Side-chain swaps in a minibinder against ribonuclease VapC

The target is ribonuclease VapC from Rhizobiaceae: MSDGFLLDTCAVIWMSQGEPVSDEAVSALNQSYQAGDPVCVSAVTAWEMGMLVAKGRISETKSPQRWYDDFKREAEVIEQPVTADIFIASCFLPQLIHKDPIDRILITTAREHDLTIITRDRVILAYGEAGHVKTLAC

The starting binder is: SRRRRLFRLAQRILRILDGIRGGGILFWIAVRRLKNILRNIIRALRDGEDDVDLDEIERTIDEVIRELREVIRAVRAQ

The two are predicted to dock like this:
Amino acid sequence: MSDGFLLDTCAVIWMSQGEPVSDEAVSALNQSYQAGDPVCVSAVTAWEMGMLVAKGRISETKSPQRWYDDFKREAEVIEQPVTADIFIASCFLPQLIHKDPIDRILITTAREHDLTIITRDRVILAYGEAGHVKTLAC
Amino acid sequence: SRRRRLFRLAQRILRILDGIRGGGILFWIAVRRLKNILRNIIRALRDGEDDVDLDEIERTIDEVIRELREVIRAVRAQ
């Protein structure tokens, strides 16, 4: 049974900007490192980063592809693909009727791989409080 | 001047951070945090008001140096 982590896109951006990370998230990541548990990102994070650059919401001297590849290499995160199984399962999340498709895919990825989502998204955190996915505020 | 000395010091530390290679999410977070602090200091010293708090900046740089030593030690232990 894996006890790894899944970073949401906002957490990736927050950390990449050098902003403070909660003591709880740092402690959990350190314990995960010692245990050999993976730290993951979803492939949808690549899409979200590309869209943010395209919409002018963030400026970056590297292409989104180069930025994402450098991030994966430097942070040593494992990319979780979005398979057809993930796409389909995301449509049937319990008690989550009106949630952004990207967040549904992220939650489903975490559920399928038994990962804890590191996030600041209040809706995702509440979903975790309800017991539907493991979450950790960052 | 003290302002110029701190500016050059912050730039030197930033260049050191740009050259450090290591891996893992905690290392990546720590390096990104230290870089951001130094960029803010450099901006304040270059573009800020004449009465910028140099004592606070120097204390912050000293803390960055201490944390940088911890980062370098962690890389060498790998």

All structures and outcomes here are computed, not measured.

Problem: Binder R32, in helix 2, rests against target S16 and hydrogen-bonds to its backbone. What does the swap R32Q do?

Solution: Predicted binding is improved. Q32 loses the hydrogen bond but touches target M15 as well as S16, so a shorter, neutral side chain may fit better. This variant becomes the parent sequence, the best design so far, on which new swaps are made and judged.

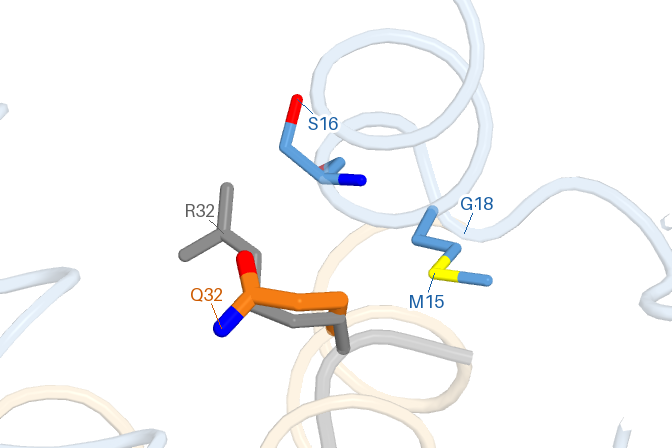
R32Q, with the old side chain gray, the new one orange, and target M15, S16 and G18 blue. The close-ups each come from a single predicted structure, whose polar contacts are dashed; a bond that most other predictions lack is treated as absent in the text.

Problem: Binder Q32 lies against target M15 and S16. How does Q32L fare?

Solution: It underperforms badly in silico, with no reliable bound arrangement. This position, near the target's backbone, probably needs a polar group.

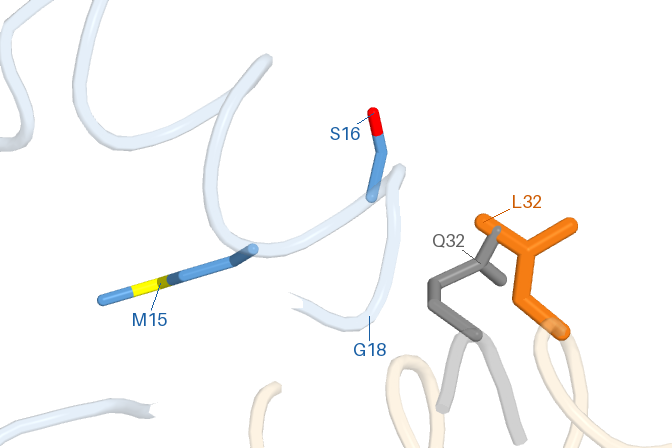
Q32L beside target M15, S16 and G18.

Problem: Binder loop residue G24 grazes target E74, A75 and E76. Binder I25, in helix 2, meets target L29 and V39 and forms a backbone hydrogen bond with A75. What follows from G24K/I25N?

Solution: Predicted binding is sharply reduced, and the binder cannot be placed with confidence. Losing a hydrophobic anchor is a plausible cause, though either swap could be responsible.

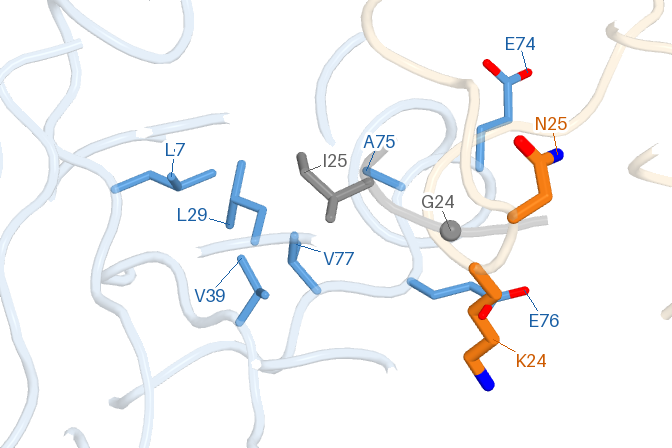
G24K/I25N overlaid on the parent's pose, near target L29, V39 and A75.

Problem: Binder I29, in helix 2, touches target M15. What happens with I29F?

Solution: The variant underperforms in silico. F29 keeps target M15 and adds G18, E19 and V21, but binder I25 trades target L29 for M15. The ring may unsettle neighboring packing despite its wider reach.

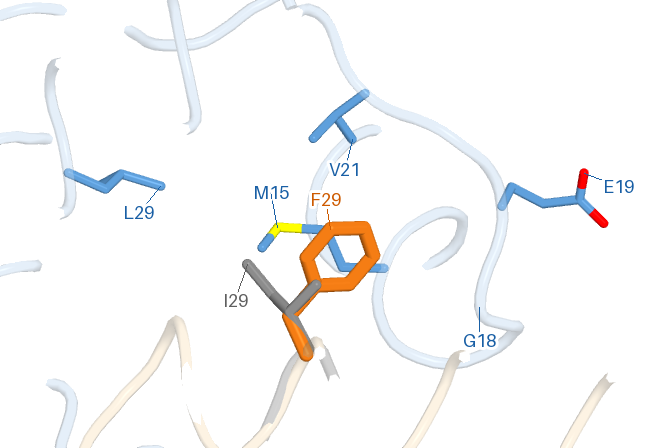
I29F among target M15, G18, E19 and V21.

Problem: Binder I25 sits against target L29 and V39, and binder Q32 against target M15 and S16. How does I25W/Q32E compare?

Solution: It greatly underperforms the parent sequence in silico, giving no convincing complex. Tryptophan's bulk, glutamate's charge or both may be to blame.

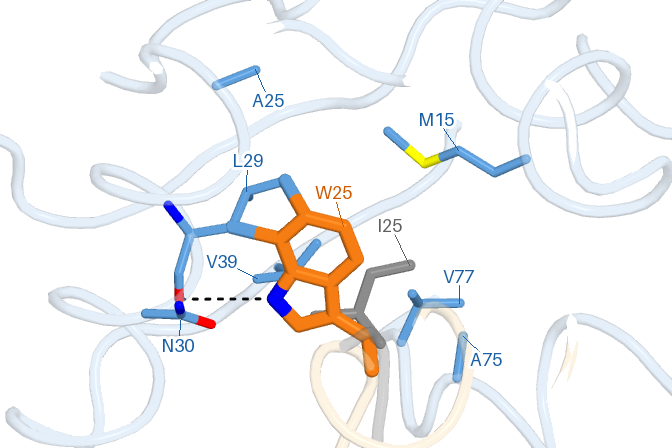
I25W with target M15, L29, V39 and A75.

Problem: Binder W28, in helix 2, spans target M15, S16, F71, E74 and A75. What is the effect of W28V?

Solution: Predicted binding is reduced. V28 retains target F71, E74 and A75 but loses M15 and S16. Valine seems too small to bridge these two helical stretches.

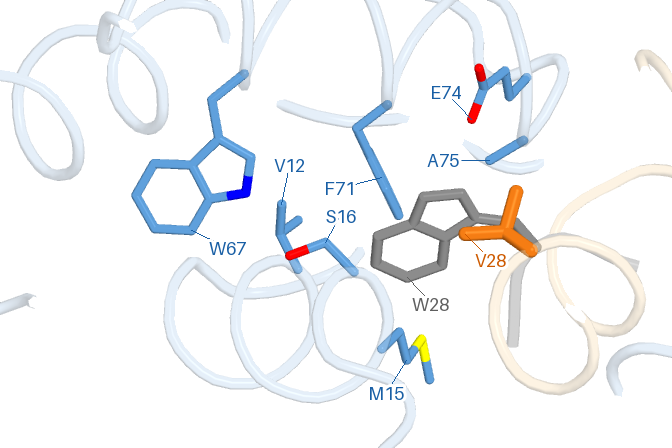
W28V facing target M15, S16, F71, E74 and A75.

Problem: Binder N36, in helix 2, hydrogen-bonds to the backbone of target Q17, and the binder's terminal Q78 hydrogen-bonds to target Y33. What does N36Q/Q78W do?

Solution: The pair underperforms in silico. Both new residues still touch their partners, but the hydrogen bonds are gone, and either loss might account for the drop.

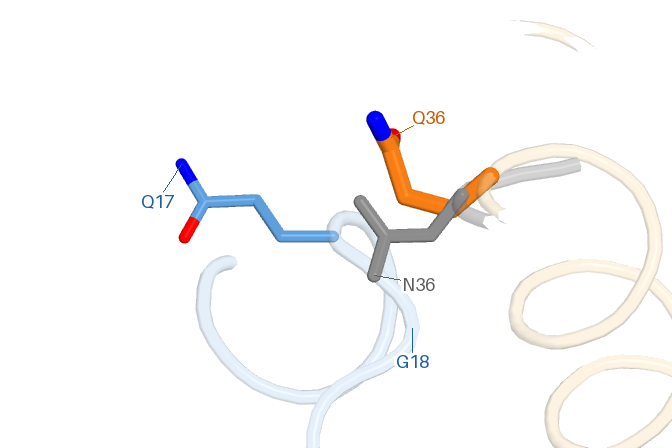
N36Q next to target Q17 and G18.

Problem: Binder G24 only brushes target E74, A75 and E76. How does G24N fare?

Solution: Predicted binding is essentially unchanged, so the parent sequence stays. N24 reaches target Y33 while binder N36 leaves target Q17, perhaps an even trade.

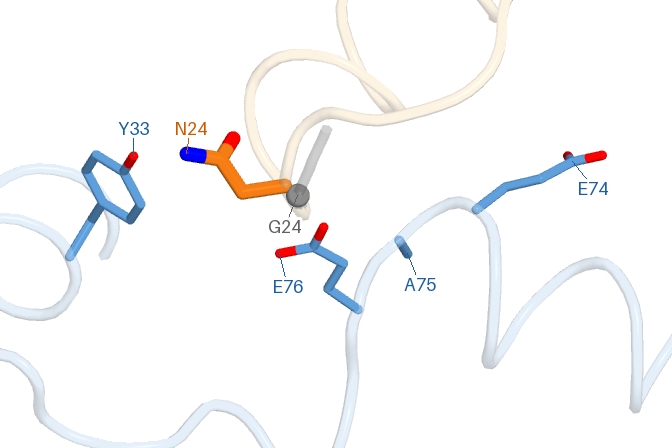
G24N near target Y33, E74, A75 and E76.

Problem: At that same lightly touching binder glycine, what does G24A do?

Solution: Alanine underperforms in silico. It meets target Y33 just as asparagine does, so that contact does not explain the difference. The loop may need a backbone shape that glycine and asparagine adopt more easily.

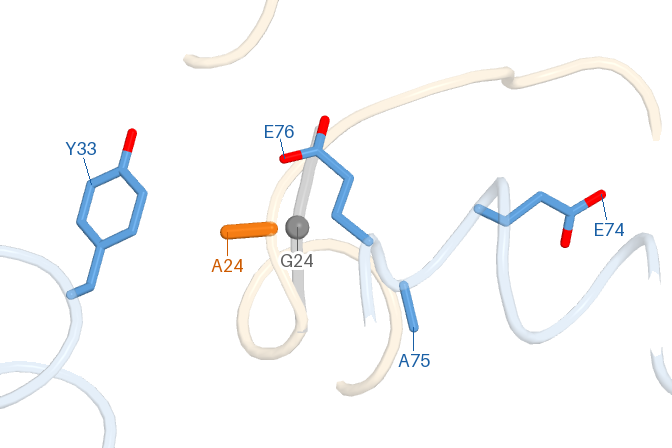
G24A near target Y33, E74, A75 and E76.

Problem: Binder F27, in helix 2, skims target E74. What comes of F27D?

Solution: The variant is about level in silico and is not kept. D27 has no consistent target partner, suggesting that this position lies outside the working interface.

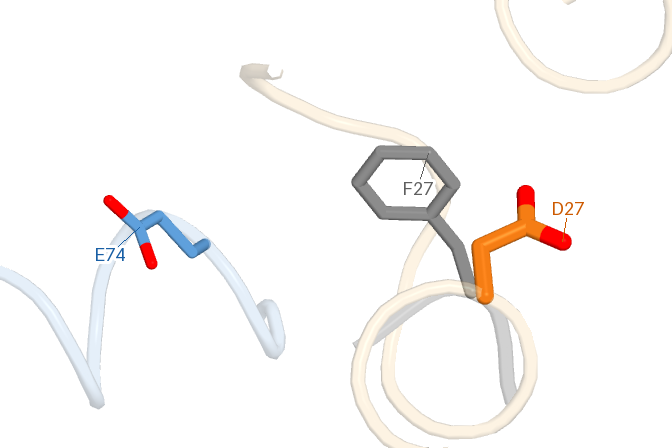
F27D beside target E74.

Problem: Binder W28 links target M15 and S16 with F71, E74 and A75. How does W28F compare?

Solution: Predicted binding is roughly unchanged, and tryptophan stays. F28 reaches all the same target residues, which valine cannot, so a broad aromatic ring appears sufficient.

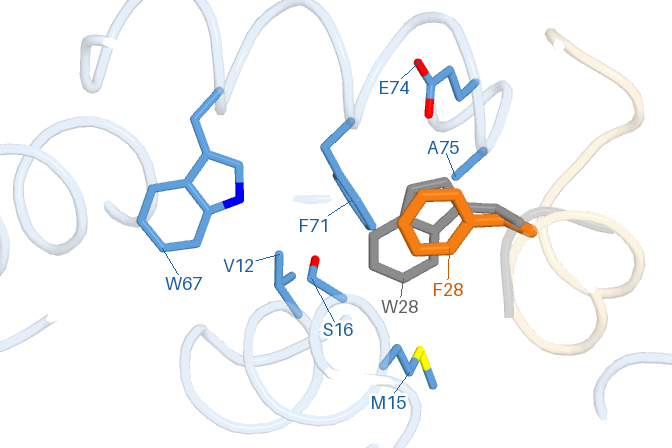
W28F facing target M15, S16, F71, E74 and A75.

Problem: Binder G24 lies at the fringe of target E74, A75 and E76. What happens with G24M?

Solution: Predicted binding is reduced. M24 also contacts target Y33, yet fares like alanine, which fits the idea that loop shape matters more here than added packing.

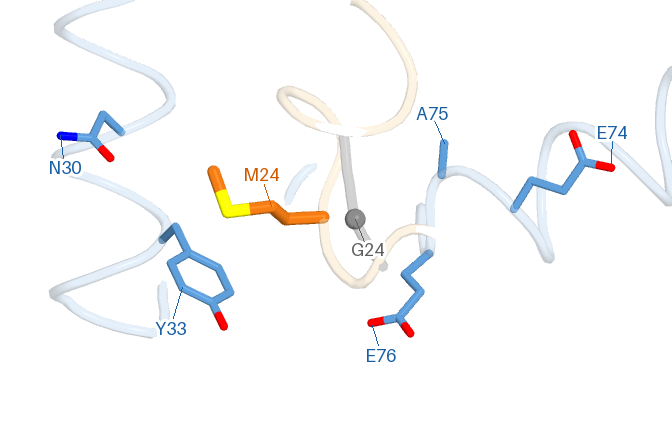
G24M near target N30, Y33 and E74.

Problem: Binder R33, in helix 2, makes faint contact with target G18. What does R33K do?

Solution: It roughly matches the parent sequence in silico and is set aside. K33 settles against target G18, but one long, positive side chain probably acts much like the other.

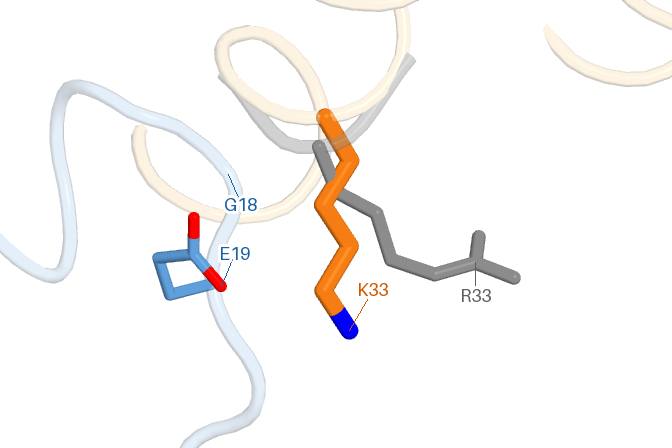
R33K beside target G18 and E19.

Problem: Binder L26, in helix 2, nestles against target V26, L29 and N30. What is the effect of L26M?

Solution: Predicted binding is about the same, and leucine remains. M26 covers the same target residues, suggesting that a similarly sized hydrophobic side chain can stand in.

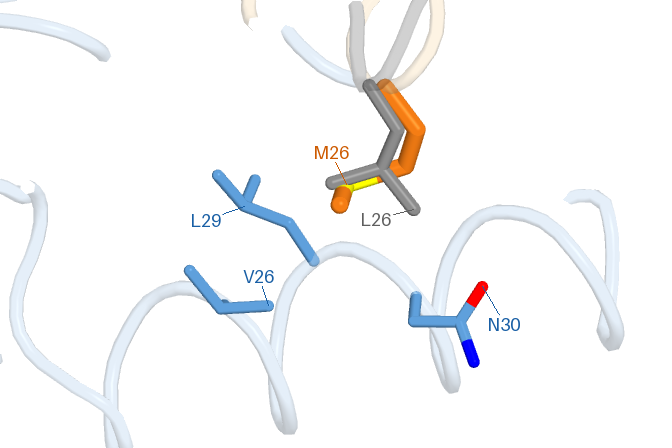
L26M against target V26, L29 and N30.

Problem: Binder Q32 touches target M15 and S16, while binder R33 grazes target G18. How does Q32N/R33Q fare?

Solution: It outperforms in silico and becomes the parent sequence. N32 keeps target S16, and Q33 rests on target G18 while hydrogen-bonding to the backbone of E19. Binder N36 shifts from target Q17 to G18. The new bond may help, but neither swap is tested alone.

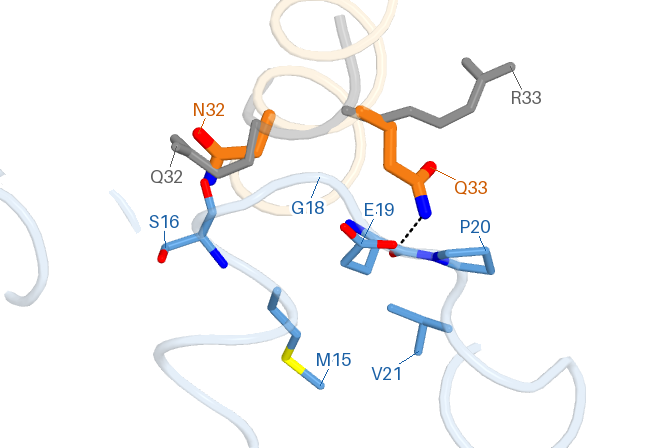
Q32N/R33Q along target M15, S16, G18 and E19.

Problem: Binder G22, in the loop before helix 2, scarcely reaches target E74. What comes of G22P?

Solution: Predicted binding is improved, and the swap joins the parent sequence. P22 presses against target E74, and binder N32 gains a hydrogen bond to the backbone of target M15, although binder G23 loses one to target E76. Proline probably stiffens the loop while adding contact.

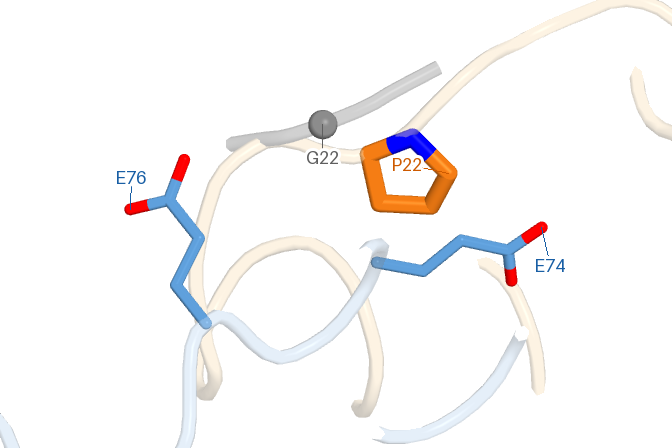
G22P next to target E74 and E76.

Problem: Binder L26 now contacts target L29 and N30. What does L26K do?

Solution: It underperforms by a wide margin in silico. K26 keeps only target N30, and binder N32 loses its bond to target M15. A charged side chain likely makes a poor cover for the hydrophobic target L29.

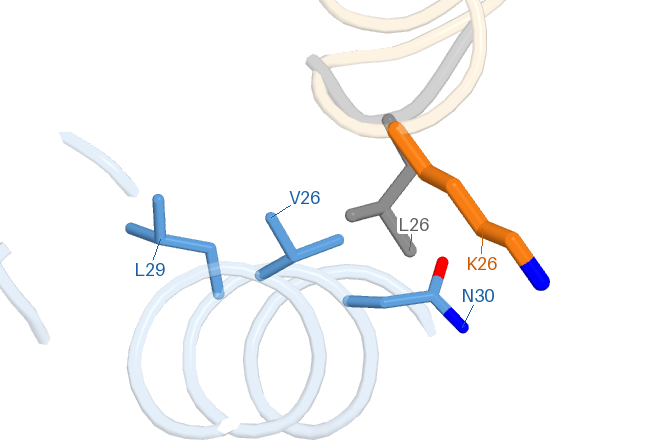
L26K with target V26, L29 and N30.

Problem: Binder I25 touches target L29 and V39, and binder L26 touches target L29 and N30. What follows from I25Y/L26Q?

Solution: Predicted binding is greatly reduced, and no dependable docking emerges. Both swaps bring polar groups to a largely hydrophobic patch, a likely cause, though their effects cannot be separated.

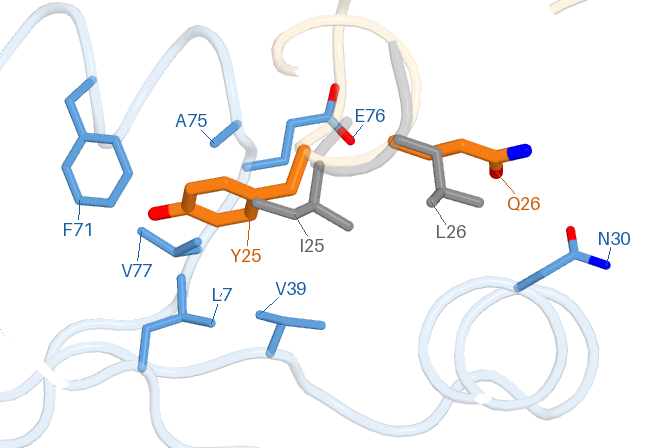
I25Y/L26Q overlaid on the parent's pose, near target N30, V39 and A75.

Problem: Binder I25 packs against target L29 and V39, while binder N32 touches target S16 and bonds to the backbone of M15. How does I25F/N32Q compare?

Solution: The pair underperforms in silico. F25 spreads onto target L7, M15, A75 and V77 too, but Q32 lacks the bond to target M15, and binder G24 loses its backbone bond to target E74. Those losses may outweigh the extra packing, with either swap potentially at fault.

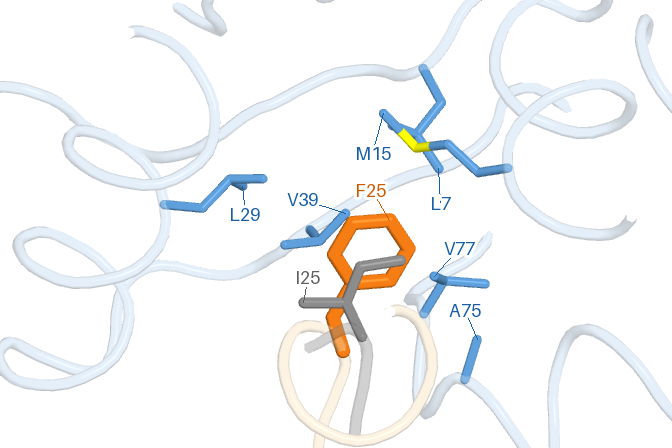
I25F among target L7, M15, L29, V39, A75 and V77.

The best design overall carries G22P/R32N/R33Q and far outperforms the starting binder in silico: SRRRRLFRLAQRILRILDGIRPGGILFWIAVNQLKNILRNIIRALRDGEDDVDLDEIERTIDEVIRELREVIRAVRAQ

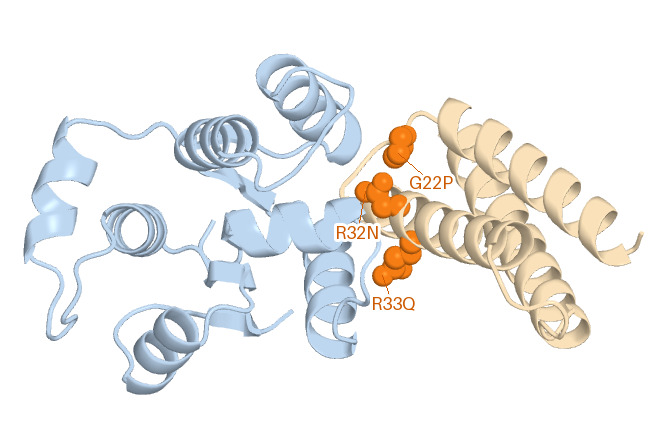
The final complex, with the target pale blue, the binder pale orange and the changed side chains as orange spheres.

Against this target, the predictions favor a hydrophobic center on binder helix 2. That means isoleucine at 25 against target L29 and V39, leucine or methionine at 26 against target L29 and N30, an aromatic ring at 28 bridging target M15 and F71, and isoleucine rather than phenylalanine at 29.

Further along the helix, they favor neutral amides: binder N32 and Q33 hydrogen-bond to the target backbone at M15 and E19, and binder N36 rests on target G18. In the binder loop, they favor proline at 22 and glycine at 24, both contacting target E74, with asparagine tolerated at 24.

The modelled results argue against lysine at binder position 26, a small side chain at 28, leucine at 32, and alanine or methionine at 24. Aromatic or polar replacements at 25 also look risky, although each is tried only alongside another swap.